Q: The target is a leucine-rich repeat domain-containing protein from Shigella.

Target sequence: MLPINNNFSLSQNSFYNTISGTYADYFSAWDKWEKQALPGEERDEAVSRLKECLINNSDELRLDRLNLSSLPDNLPAQITLLNVSYNQLTNLP

Starting minibinder: LRKVKIALKKGKGDDDDDGESILLLTIPLSPGPYIIIISNFTKDEVEQSLKENGITNYTLTEKDDQVYIKLYPN

Structure prediction before any mutation:
Amino acid sequence: MLPINNNFSLSQNSFYNTISGTYADYFSAWDKWEKQALPGEERDEAVSRLKECLINNSDELRLDRLNLSSLPDNLPAQITLLNVSYNQLTNLP
Amino acid sequence: LRKVKIALKKGKGDDDDDGESILLLTIPLSPGPYIIIISNFTKDEVEQSLKENGITNYTLTEKDDQVYIKLYPN
């Protein structure tokens, strides 16, 4: 179950900070990757899908048809299907 | 949970610096298959890359210009 912001307590806050820190690492890496987009790449849409996938704990990640030249280093770990068809993948980031 | 790294390469290494494509994925081995769907790779290119990464338990299906890569835990 994804963590949510609930009423605060010291122990609950420490738990949420740990999980939020994990999401923050993913989001930071994806935002950095987005800033490196080449003309025509839809990395803004890709980041939106990455964030939704992580927050919703989705099984599938569809990054096809976004003219991507690379993928970010960190993909959500819970997925079991990754579609990256119809892009321009040529090098790893 | 076990993770595997897969480097997908385009071509057979004949090209110097313009024909090589590398897609490095670190994927968890899970109880079910991990499926990667990609275009612009042939089944032979994917299979060679899987062998180079020591991956032996997989199935490959080519449909249109897509390759469906199903990776199974050992």

A: All structures and binding effects here are computational judgments, drawn from how a model rates each interface rather than from measurements.

Q: What does the first round, S21->G + I22->V + L23->N + I37->L, do to the binder?

A: The predicted effect is negative. Binder L23 lay against target L71 and L89; asparagine hydrogen-bonds to the L89 backbone but gives up L71, which binder L25 picks up while leaving target L82. Binder L37 keeps the isoleucine's contacts, so the lost hydrophobic cover at 23 is a plausible cost.

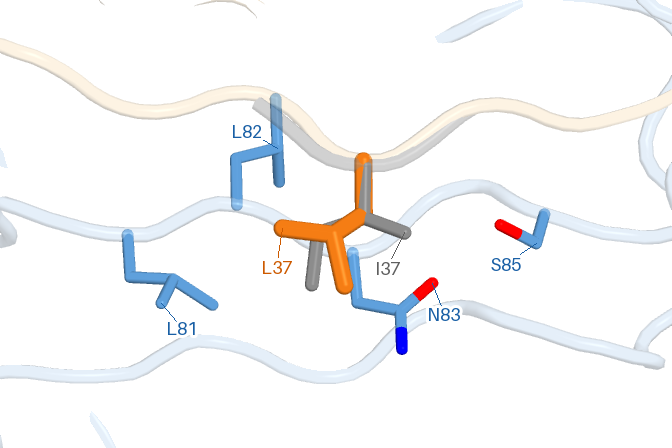
Binder edit I37->L beside target L81, L82, N83 and S85, with the old side chain gray, the new one orange and target residues blue. Throughout, dashed lines are the polar contacts of just the one model drawn; the text counts only contacts that most of the models share.

Q: How about I36->R + I38->L?

A: Binding is much less likely, by the model, which cannot place the binder reliably. In the parent, I36 grazes target L82 and I38 rests on target V84. Arginine may suit that nonpolar surface poorly, but neither edit is isolated.

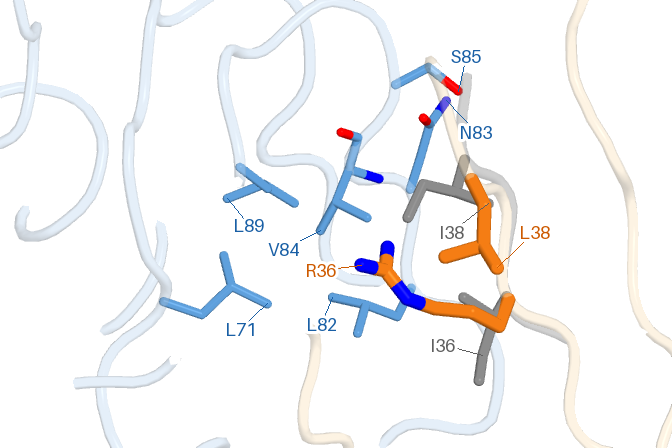
I38->L and I36->R, overlaid on the parent's pose, near target L82, V84 and S85.

Q: And E20->D + Y34->N + S39->P + Q66->R?

A: The variant comes out far behind in the prediction, with no dependable pose. Binder Y34 covered target I79 and T80, while S39 and Q66 held target S85 and Y86. Proline lacks a backbone NH and could distort the strand there.

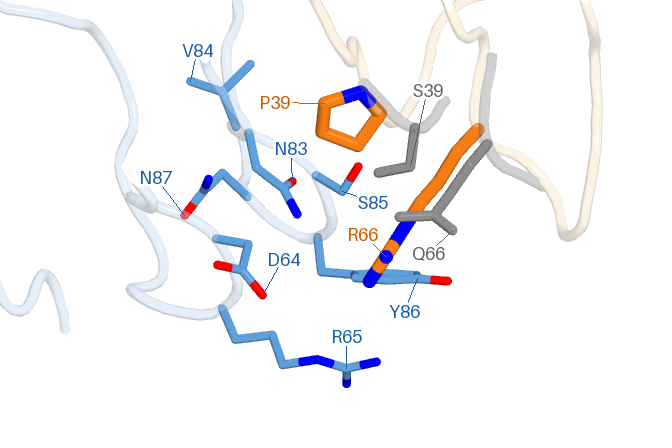
Q66->R and S39->P, overlaid on the parent's pose, near target S85 and Y86.

Q: What follows from L23->V + L24->Q + I35->K + S39->M?

A: The modelled interaction gets much weaker. Binder V23 no longer reaches target L71, and M39 loses serine's hydrogen bond to the target Y86 backbone. Binder I37 also drops a bond to target S85. K35 preserves the backbone pairing with target T80 and L82.

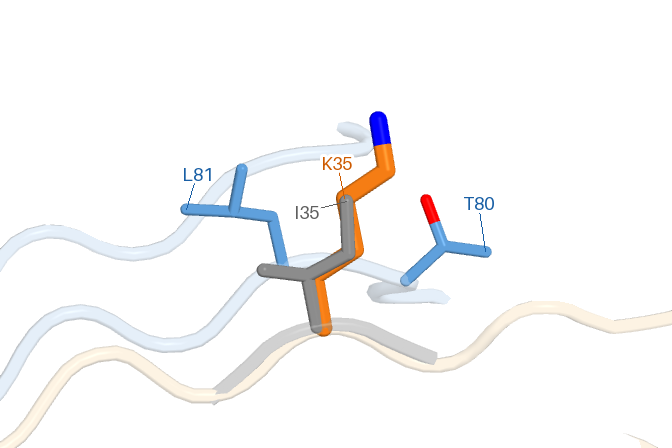
I35->K beside target T80 and L81.

Q: Next is E20->R + P33->S + I38->F.

A: This is predicted to bind far more weakly. Binder F38 still meets target V84 and S85, but binder L23 and L25 lose target L71 and L82, respectively. The bulky ring may disturb its neighbors, though that is an inference.

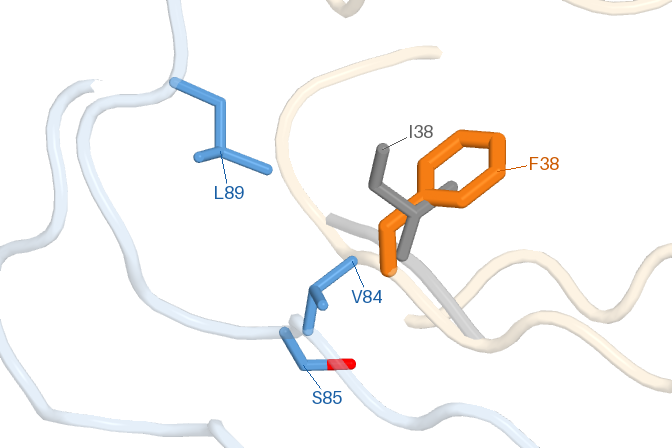
I38->F beside target V84, S85 and L89.

Q: What about S21->T + L23->E + L25->F + S39->G?

A: The predicted effect is strongly negative. Binder F25 moves from target L82 to L71 and L89, while E23 puts a charge beside target L89, a likely mismatch. Binder G39 has no side chain and loses its hold on target Y86.

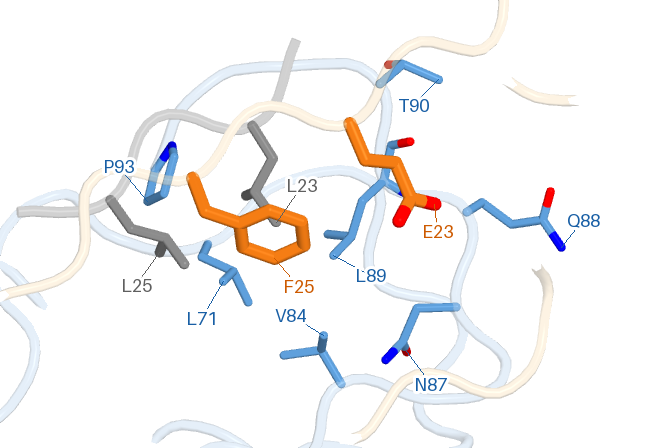
L23->E and L25->F near target L71 and L89.

Q: How does L25->N + Y34->K + I35->L + I38->L fare?

A: It falls far behind in the prediction. Binder N25 leaves target L82, K34 trades contact with target I79 and T80 for a hydrogen bond to the I79 backbone, and L38 only skims target V84. Binder L23 loses both its leucine partners too, suggesting a broad loss of hydrophobic contact.

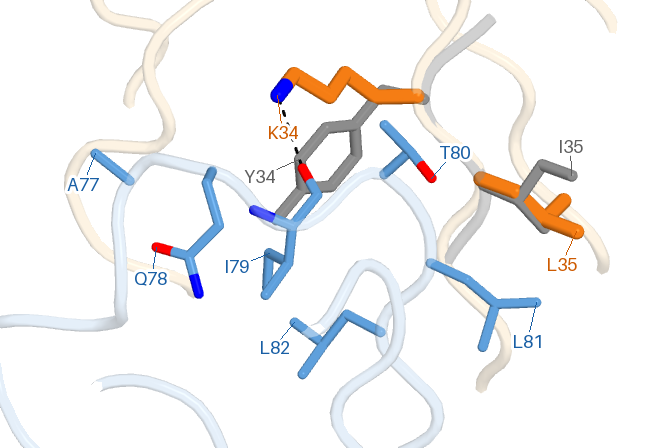
I35->L and Y34->K near target I79, T80, L81 and L82.

Q: And L24->H + L25->P + I37->M?

A: By the model, it is much less likely to bind. Binder M37 retains its contacts, but the pose shifts, P25 lets go of target L82, and L23 leaves target L71 and L89. Proline may disrupt the strand carrying these binder leucines.

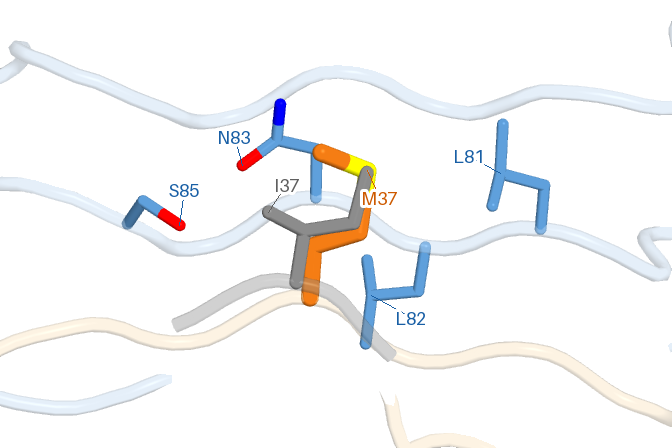
I37->M beside target L81, L82, N83 and S85.

Q: What happens with I22->H + L24->I + S30->L?

A: The modelled interaction gets weaker. Binder H22 loses a light touch on target T90 through L92, while L30 brushes target A77 through T80. Binder L23 and L25 again lose target L71 and L82, perhaps through a change in how their strand sits.

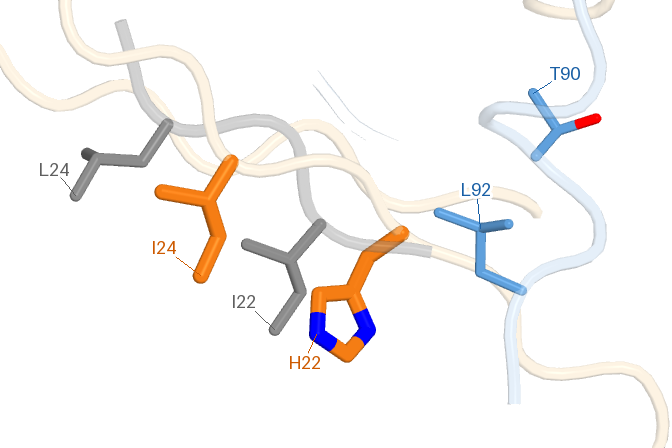
I22->H and L24->I near target T90 and L92.

Q: What does G19->Y + S21->G + I22->V + Q66->E give?

A: It is predicted to bind more tightly and becomes the parent. Like the glutamine, binder E66 hydrogen-bonds to target S85 and lies against S85 and Y86. Binder Y19 finds no lasting partner, and G21 and V22 make only glancing contacts, so the contacts leave the gain unexplained.

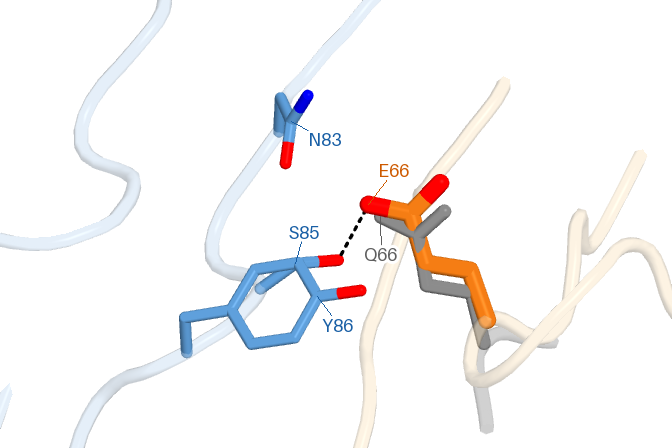
Q66->E beside target N83, S85 and Y86.

Q: Then comes G32->K + I35->T + I38->V.

A: The predicted effect is positive, and all three edits carry forward. Binder K32 reaches target T80, which glycine did not, and binder K3 gains a hydrogen bond to target N74. Binder T35 keeps the strand pairing, while V38 touches target V84 more lightly. The added contacts may outweigh a backbone bond lost between binder I37 and target S85.

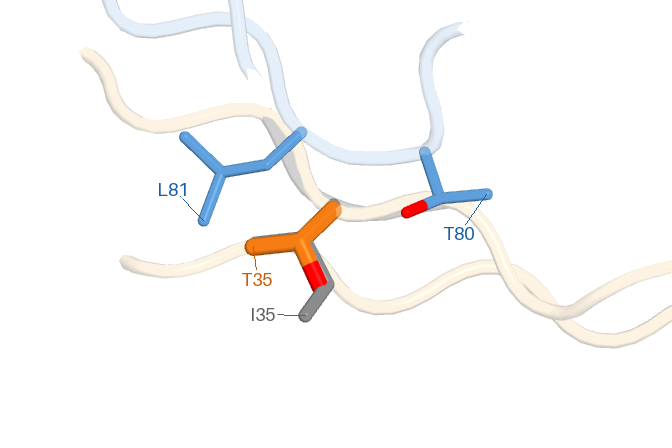
I35->T beside target T80 and L81.

Q: How about I36->T + V38->I?

A: That comes out behind in the prediction. Binder T36 still grazes target L82, and restoring I38 accompanies renewed backbone bonding to target S85. However, binder K3 loses target N74 and P28 loses target A77, which may matter more.

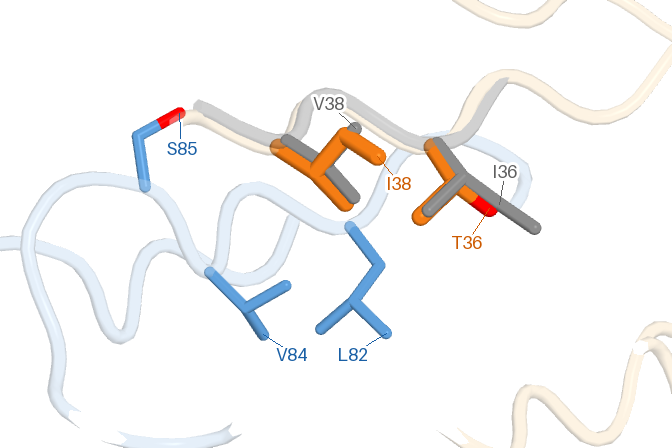
V38->I and I36->T near target L82, V84 and S85.

Q: And E20->N + S39->N + E66->K?

A: The modelled interaction weakens sharply. Binder N39 keeps serine's contacts, but K66 loses the hydrogen bond to target S85, and K3 loses target N74. Lysine cannot accept a hydrogen bond as glutamate can, which may contribute.

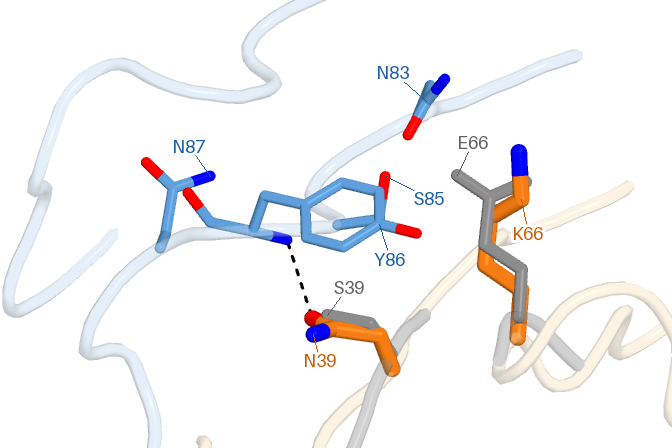
S39->N and E66->K near target S85 and Y86.

Q: What of L25->A + S39->A + E66->D?

A: Much weaker binding is predicted. Binder A39 loses the hydrogen bond to the target Y86 backbone. The shorter D66 still bonds to target S85 but no longer lies against S85 and Y86, so an acidic group alone may not suffice. Binder A25 skims target L71 as leucine did.

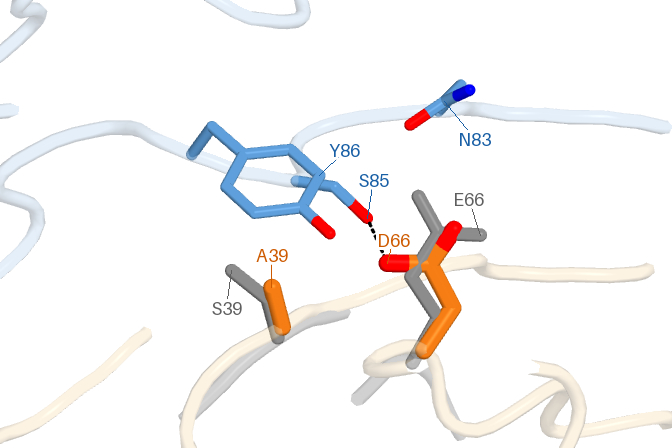
S39->A and E66->D near target N83, S85 and Y86.

Q: What does T26->N + Y34->I do?

A: It comes out ahead in the prediction and is the new parent. Binder I34 covers target I79 and T80 as tyrosine did, so an aromatic ring seems unnecessary. N26 keeps a faint touch on target D73 and L75. Elsewhere, binder Y19 settles onto target L92 and T35 leaves target L81; neither edit can claim the gain alone.

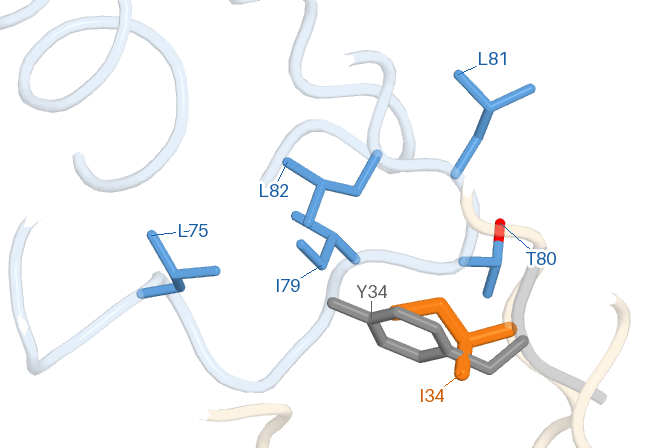
Y34->I near target I79, T80 and L82.

Q: Next, K3->L + G21->H + S30->T?

A: Binding becomes less likely, by the model. Leucine cannot replace binder K3's hydrogen bonds to target N74 and the D73 backbone. Binder H21 gains firmer contact with target T90, but Y19 loses target L92, and the losses seem to dominate.

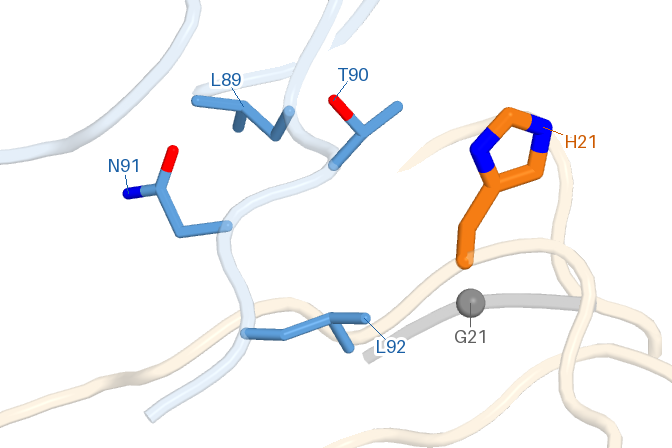
G21->H near target T90, N91 and L92.

Q: How does I27->M + T35->Y + I37->V + V38->L turn out?

A: The predicted effect is strongly negative. Binder Y35 gains target L81 as the smaller V37 loses it, and the strand pairing persists. Binder K3 lets go of target D73 and N74, and Y19 of target L92, so the cost may lie at the interface's edges.

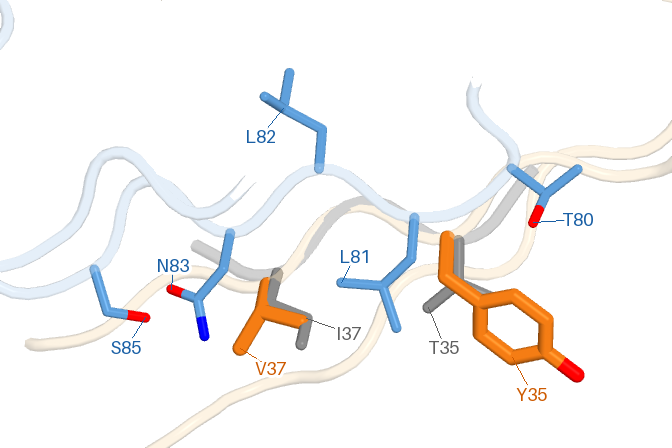
I37->V and T35->Y near target T80, L81, L82 and N83.

Q: And T35->F + I37->L + F41->Y?

A: This is predicted to bind more weakly. Binder F35 takes over target L81 from position 37, and Y41 rests on target T90 as phenylalanine did. Binder Y19 loses target L92, but other contacts appear, including binder L23 on target L71, so the reason is unclear.

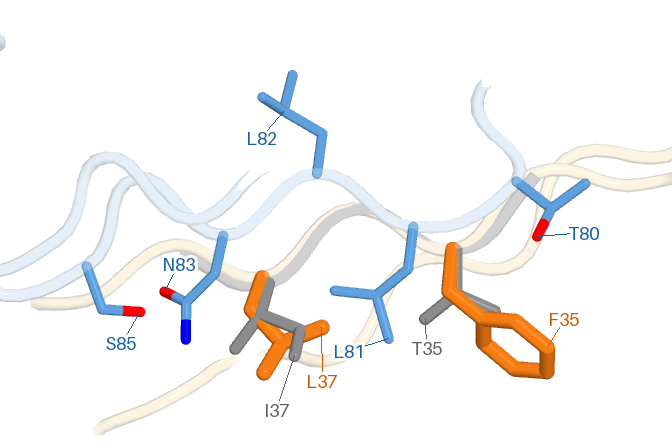
I37->L and T35->F near target T80, L81, L82 and N83.

Q: Which design is best overall?

A: The parent from round 15, which is predicted to bind far more tightly than the start, with a confidently modelled interface. It carries G19->Y + S21->G + I22->V + T26->N + G32->K + Y34->I + I35->T + I38->V + Q66->E.

Final sequence: LRKVKIALKKGKGDDDDDYEGVLLLNIPLSPKPITIIVSNFTKDEVEQSLKENGITNYTLTEKDDEVYIKLYPN

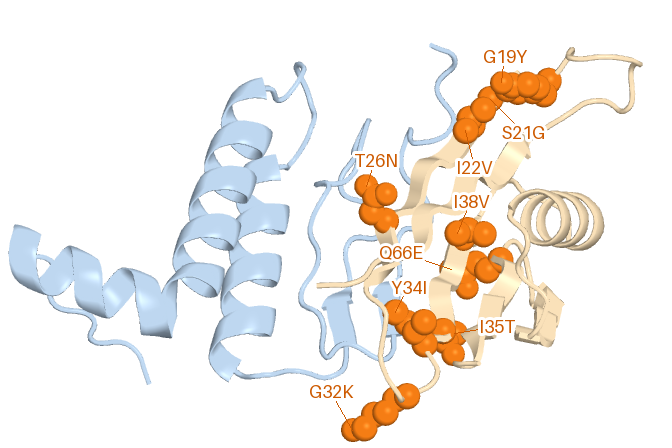
The final complex, with the target pale blue, the binder pale orange and side chains changed from the start as orange spheres.

Q: What does this target want from a binder?

A: The predictions favor a strand that pairs with the target backbone from T80 to S85, through binder positions 35 and 37. Threonine suffices at 35, while isoleucine at 37 also covers target L81 and N83. Hydrophobic side chains flank this pairing: binder I34 on target I79 and T80, I36 on L82, and L23 on L89, with a compact valine at 38.

At target S85 and Y86, the model favors serine at binder 39 and a long hydrogen-bond acceptor, glutamate or glutamine, at 66, with binder D65 against Y86. Around the edges, binder K3 bonds to target D73 and N74, P28 meets A77, K32 meets T80, F41 meets T90, and Y19 meets L92.

The predictions argue against proline in the contacting strands, polar residues at binder 23 or 36, leucine or phenylalanine at 38, and replacing S39 or I37. Because edits always came in groups, these preferences are inferences rather than isolated effects.